# Minibinder mutations at a Nocardioides guanylate cyclase interface

The target was a guanylate cyclase from Nocardioides.

Target sequence: MLEIHEAAETARTGDLFLFRGRTFADRAIRTVSNAPVNHVGVAIVIDDLPPLLLHAERSRKQQDLWTGGNHRGVQLHDLAGAVTRWRDHYRQEVWLRQLRPDVGTVQEDAALKAVERLVGVPFPSMFRAGARWFKGRDGYAPRRHRGRPIRPSAAFCSEIVAMVLQDMEILETDRKAHWYDPGTFWSGAYMPVRNGWSFGTEVLVGPPHQRGVTIPSARERWR

Starting minibinder: MARRRRRRRRLRSPEYDEIAERIALNYLRYARREGSREFDERFEEIVELLEEYKRDLEEARRRRR

Modelled complex:
């Protein structure tokens, strides 16, 4: 487990932040791995500025750092602020999954151009999302992950992250961005990563002073 | 709280610097509104980066003349 400050200091452009629902904790029984992946964002790091998160967000509560204002849709947020909101307000577990090897300036520049292009794009309506993705993506619909239905907001957030990673030439483009859902970015799912790139294992991101709600045995669910 | 060692900034394109400048400025505005403890610790570092972006962009404009 990394504390939020450690995760922020470690994050590099292209690293994934994955958000899974928490199971209601029982002191004798705790199950965290059964929760679906609900949301995903991609880290954006600019020199020694505090790290940022690019994602599609329904809330207007956090200021967007590209526009300087507050809106719904594709947003660029302070990473620590966004993670805190998703952990504490939306009650999600947050996981860091790092891109390997470290990106260079070519990938970083491509990611920033994607920020410029994508920030401010609104969530499509439920009807328009289906029609727009169908028509704009050659009729390819997002696939359900493990048979679970995918919320339109989750499908859109995964599309945005896939677009960024495709612009960085990390993901193959033979699969359109709307093919992705948030679960596609979790280990064990097929993700068409281009030759020479890979994503590491997921690391739980905790608060600055928390050892994790799970005493050491629960933190090692994957170990 | 341990401070991050400041890295030497790589020379980037004017397009990169324009984006970075915008985000740096908006970050300062955001942090002021939030009153973040991390902002207090990193304020001067961010201001220095913003000044570096502005200086490099001015130099790039002069070279185009």

None of these binders was made or assayed, so all structures and binding effects are predictions.

## The first helix and its leading loop

Trial 1 combined N26->Q and R29->Y, which were predicted to be tolerated. Binder N26 had hydrogen-bonded to the backbone of target L65 and W66. The longer glutamine lost those bonds but still lay against target L65 and G68, suggesting that they were dispensable. Binder position 29 had little contact to lose. The starting design remained the parent.

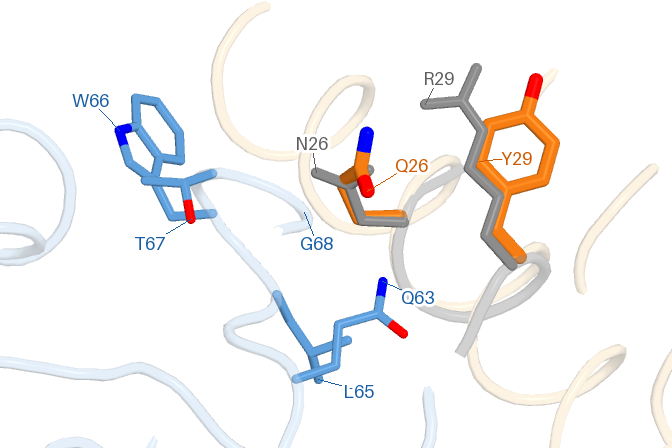
N26->Q and R29->Y near target Q63, L65, W66 and G68, with old side chains gray, new ones orange and target residues blue. Throughout, dashed lines are the polar contacts of just the one model drawn; only those that persist from model to model count as bonds in the text.

Trial 2, R10->D with Y27->K, ranked far worse. Binder R10 had rested on target T105, while Y27 had covered target P50, L52 and L65 and hydrogen-bonded to D78. The mutant could not be placed reliably. Lysine was plausibly a poor substitute for a ring on that nonpolar patch, though the new aspartate may have contributed.

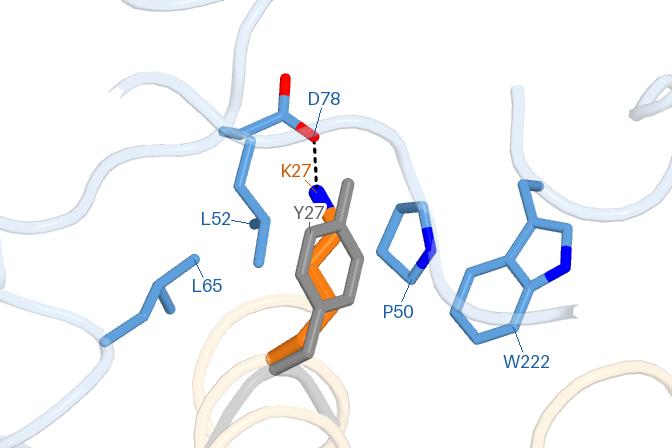
Y27->K with target P50, L52, L65 and D78.

In trial 3, R12->M and F39->L made the design more likely to bind, by the model, and it became the parent. Methionine gave up the arginine's salt bridges to target E108 and D109 but packed against T105 and D109. The binder shifted, and its S13 gained hydrogen bonds to target D109 and K113. Binder position 39 had no lasting contact with either side chain, and neither mutation could be credited alone.

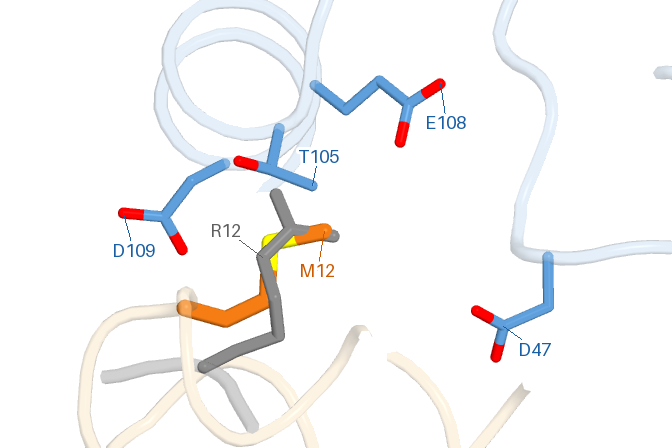
R12->M with target D47, T105, E108 and D109.

Trial 4 introduced R9->L and L49->Y, a pair predicted to be severely damaging. Binder R9 had formed a salt bridge with target D47, which leucine only grazed. On the second helix, binder L49 had packed against target L49 and P50, whereas tyrosine held no contact. The pose moved, and either loss could have mattered.

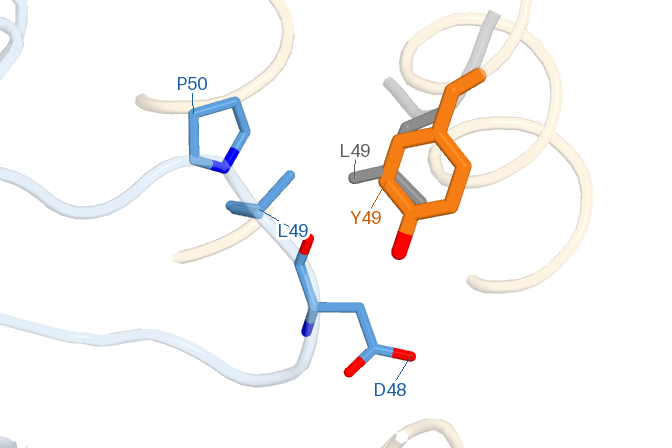
Binder L49->Y with target D48, L49 and P50.

With M12->R and F43->L, trial 5 ranked better and supplied the next parent. The restored arginine kept the packing on target T105 and formed salt bridges with D47, E108 and D109, a natural match for this acidic cluster. Binder S13 lost its hydrogen bonds, while R9 gained a salt bridge to target D48 and R42 settled against target A80. Binder position 43 only brushed target D78 before and after, so any effect there was probably indirect.

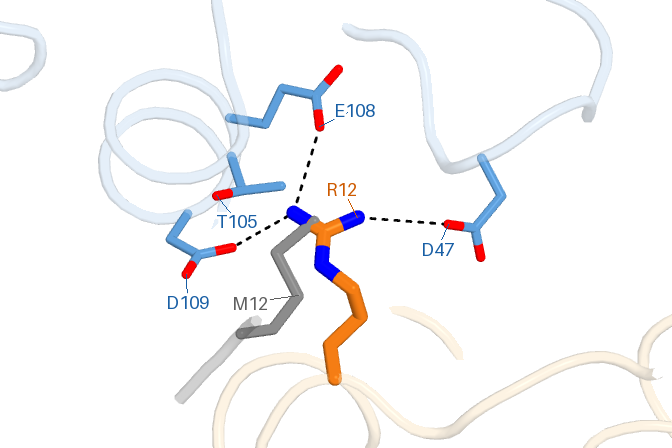
M12->R with target D47, T105, E108 and D109, the old binder overlaid on the new pose.

## Around the target's P50 and D78

Trial 6 paired R33->S with I46->R and left the design much less likely to bind, by the model. Serine lost the hydrogen bond from binder R33 to target Q63. Binder I46 had packed on target P50, but arginine instead lay on target L49 and paired with D47 and D48. In the shifted pose, binder R9 lost its bridge to target D48 and R12 its bridge to D47, so the new arginine may simply have competed with them.

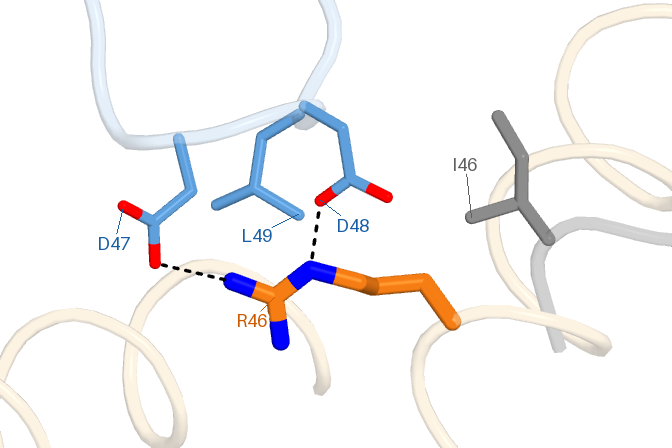
Binder I46->R with target D47, D48 and L49, the old binder overlaid on the new pose.

Y27->F and Y30->L, in trial 7, ranked far worse than the parent. Phenylalanine preserved the packing of binder Y27 but had no hydroxyl to bond with target D78. Leucine at binder position 30 kept target L65 and lost Q63, and the pose shifted. Nonpolar contact alone seemed insufficient at this partly polar edge.

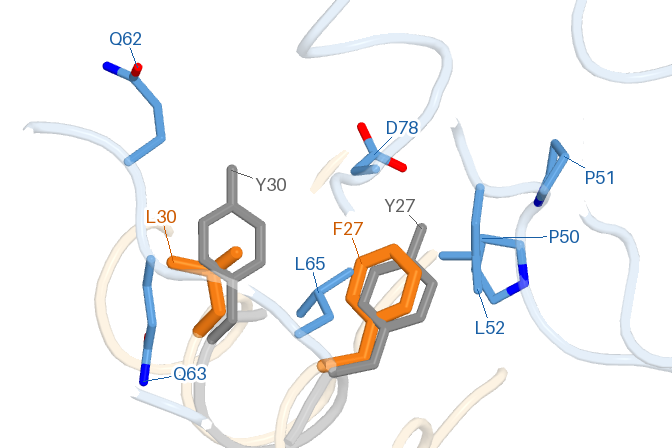
Y27->F and Y30->L with target P50, L52, Q63, L65 and D78.

Trial 8 put Y27->F together with I46->R, and the prediction was heavy damage. The binder again lost its hydrogen bond to target D78, and its new R46 again left target P50 for D47 and D48. Both mutations had now appeared in two poor designs, but neither had been tried alone.

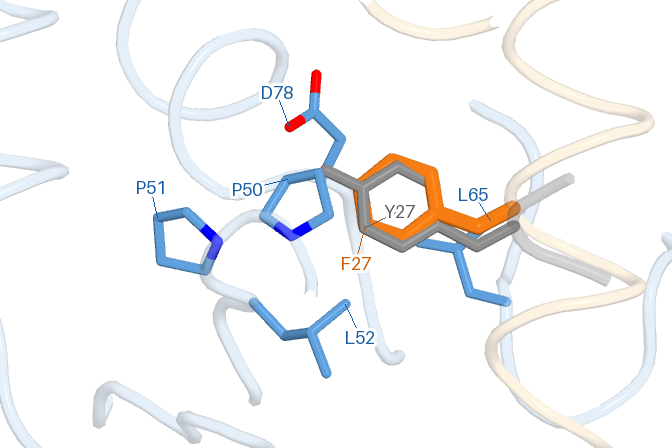
Y27->F with target P50, L52, L65 and D78.

## The arginine-rich loop and the neighbouring helix face

In trial 9, R9->Y with S36->E ranked worse. Tyrosine lay against target D47 in place of the salt bridge from binder R9 to D48. Binder position 36 stayed off the target. The pose shifted, and binder R42 also lost its salt bridge to target D78.

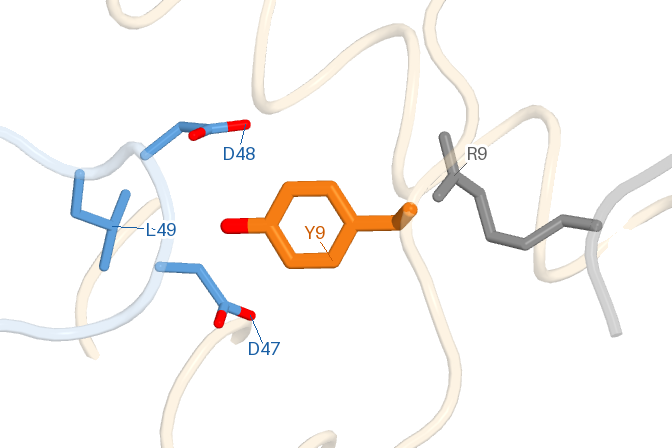
R9->Y with target D47, D48 and L49, the old binder overlaid on the new pose.

Trial 10 combined R9->Y with E34->Q and was predicted to be damaging. The salt bridge to target D48 disappeared, and tyrosine scarcely reached D47. Binder position 34 made no persistent contact in either form. Two setbacks with different, noncontacting partner mutations suggested that binder position 9 favored a positive charge.

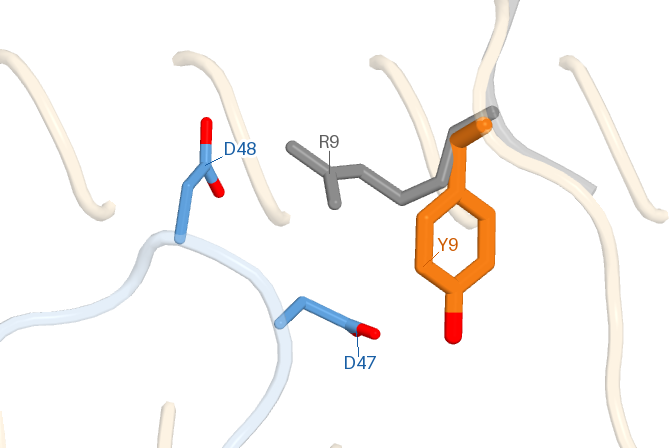
R9->Y with target D47 and D48.

A20->V and N26->L made the trial 11 design far less likely to bind, by the model. Valine touched target I46, as alanine had. Leucine packed on target L65, W66 and G68 without the asparagine's backbone hydrogen bonds. The pose moved, and binder I19 left target E116. Since glutamine had shed the same bonds harmlessly in trial 1, crowding at binder position 20 or lost polarity at 26 seemed likelier causes.

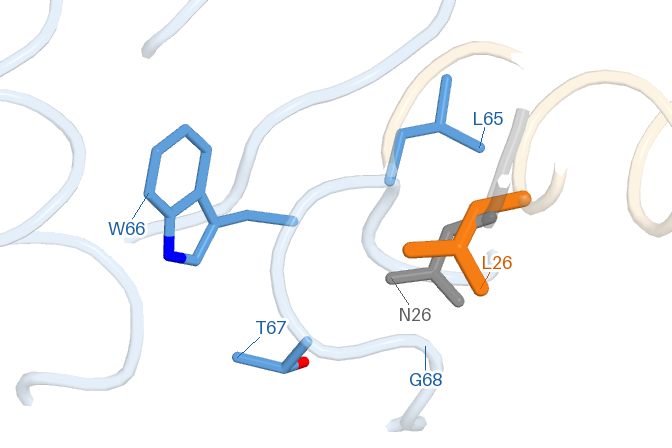
N26->L with target L65, W66, T67 and G68.

Trial 12, R10->E plus D17->L, ranked worse. Neither binder position held a stable contact before or after, so direct contacts did not explain the result. The pose did shift, breaking the bridges from binder R9 to target D48 and from R12 to D47. A less positive loop may have been less attracted to this acidic surface.

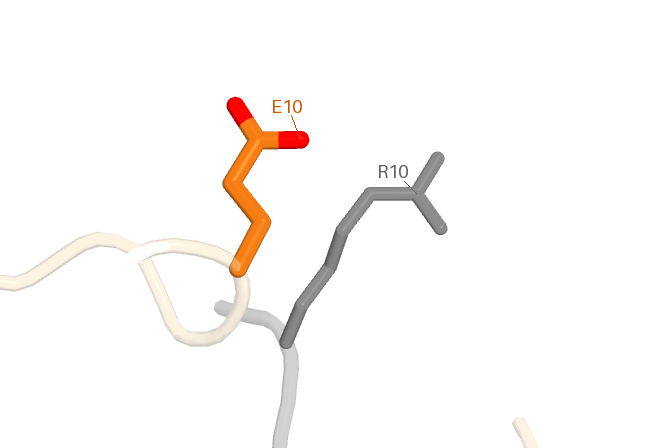
R10->E, with the old binder overlaid on the new pose and no target residue near enough to draw.

For trial 13, the mutations were A20->I and L43->M, predicted to be strongly damaging. Binder A20 had sat against target I46, whereas isoleucine met target L49 and L112. Methionine lost the faint contact of binder L43 with target D78. As the pose changed, binder I23 came off target I46, consistent with a branched side chain needing more room than alanine's site offered.

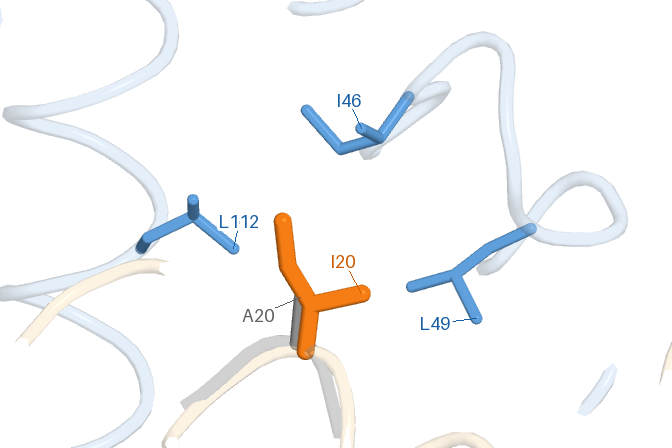
A20->I with target I46, L49 and L112.

## The flanks of the central patch

The mutations of trial 14, R5->K and Y16->V, left the ranking about level, and the parent was kept. Lysine dropped the salt bridge from binder R5 to target D48, and binder R12 lost its hold on target T105 and E108. Valine retained the tyrosine's packing on target D109 and L112 and added K113. Binder position 16 apparently did not need a ring.

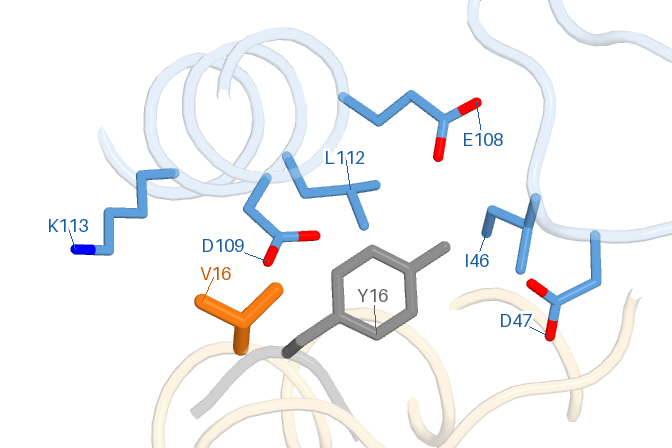
Y16->V with target I46, D109, L112 and K113.

Trial 15 tried R5->E with R42->Q and ranked much worse. Both new side chains lost touch with the target. Binder R5 had paired with target D48, while R42 had paired with D78 and packed on A80. The pose shifted, pulling binder Y53 off target D47. The R5 bridge had been expendable in trial 14, which pointed to the loss of R42 or the added negative charge.

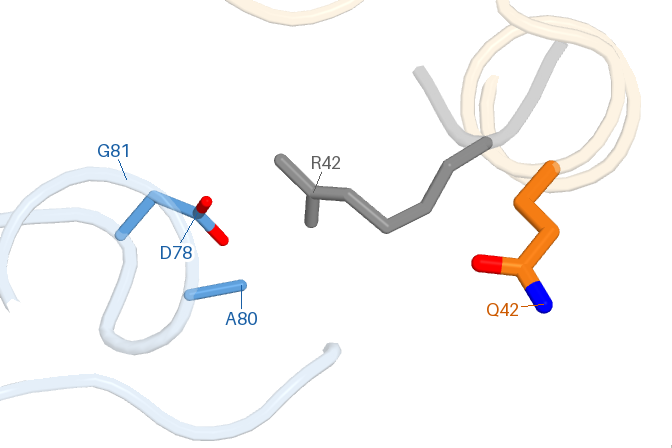
R42->Q with target D78, A80 and G81.

M1->K and R9->K were predicted to be tolerated in trial 16, and the parent stayed. Binder position 1 only skimmed target E9 either way. Lysine at binder position 9 formed a salt bridge with target D47 instead of D48, supporting the idea that charge mattered more than the exact partner.

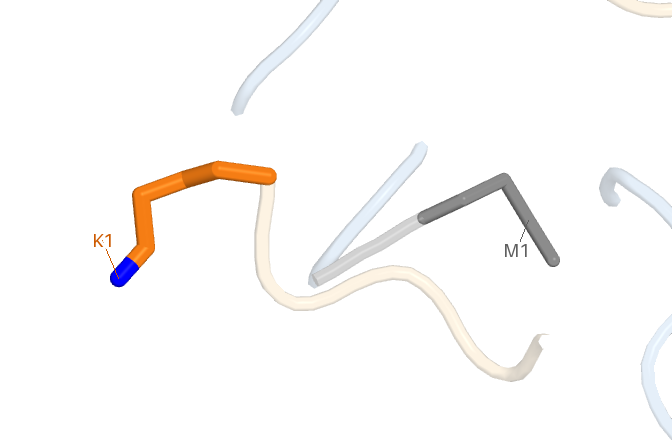
M1->K, with the old binder overlaid on the new pose and no target residue near enough to draw.

Trial 17, I19->V with A20->E, was less likely to bind, by the model. Binder I19 had spanned target W66, L112 and E116, but the shorter valine reached only W66. Glutamate packed on target I46 and L49 while bringing its negative charge close to D47. The pose shifted, and both reduced packing and repulsion were plausible causes.

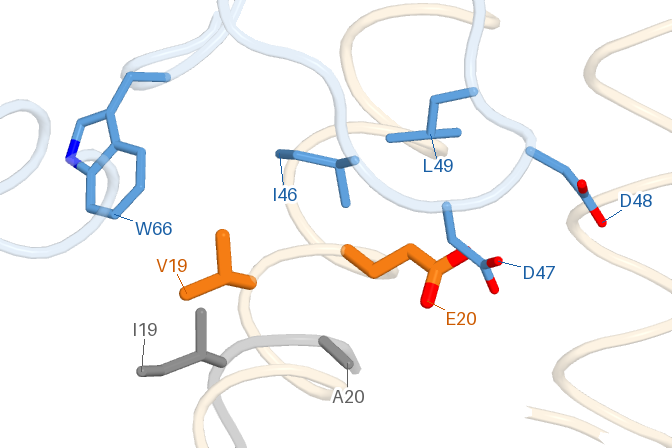
I19->V and A20->E with target I46, D47, L49 and W66, the old binder overlaid on the new pose.

## The whole interface

The best design came from trial 5 and ranked far better than the start, with a confidently predicted interface.

Final minibinder: MARRRRRRRRLRSPEYDEIAERIALNYLRYARREGSRELDERLEEIVELLEEYKRDLEEARRRRR

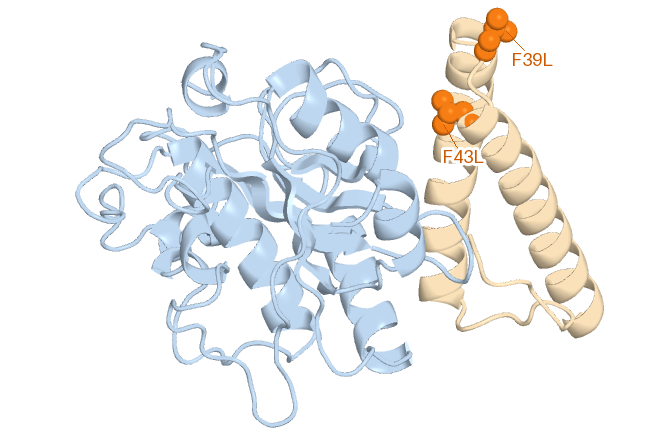
The final complex, with the target pale blue, the binder pale orange and side chains that differ from the start as orange spheres.

Because binder R12 had been restored, only F39->L and F43->L distinguished it from the start. Neither leucine made substantial target contact, so the pair may have helped through the binder's own packing or the placement of its helices.

The predictions favored a nonpolar centre bordered by positive charge, although paired mutations left each position's share uncertain. In the centre, binder I19 and I23 covered target W66, with I19 extending to L112 and I23 to target I46 and L76. A small alanine suited binder position 20. Binder Y27 supplied both a ring for target P50, L52 and L65 and a hydroxyl for D78, with Y30 beside it on target Q63 and L65. Aliphatic residues at binder positions 46 and 49 lay against target P50.

Around that centre, the model favored arginine or lysine at binder position 9 for target D47 or D48. The best design also used binder R12 for target D47, E108 and D109, and R42 for D78. Binder position 16 accepted valine, and 26 accepted glutamine. The predictions argued against enlarging binder A20, replacing the tyrosines at 27 and 30, putting arginine at 46, neutralizing R9 or R42, and adding acidic residues to the arginine-rich loop.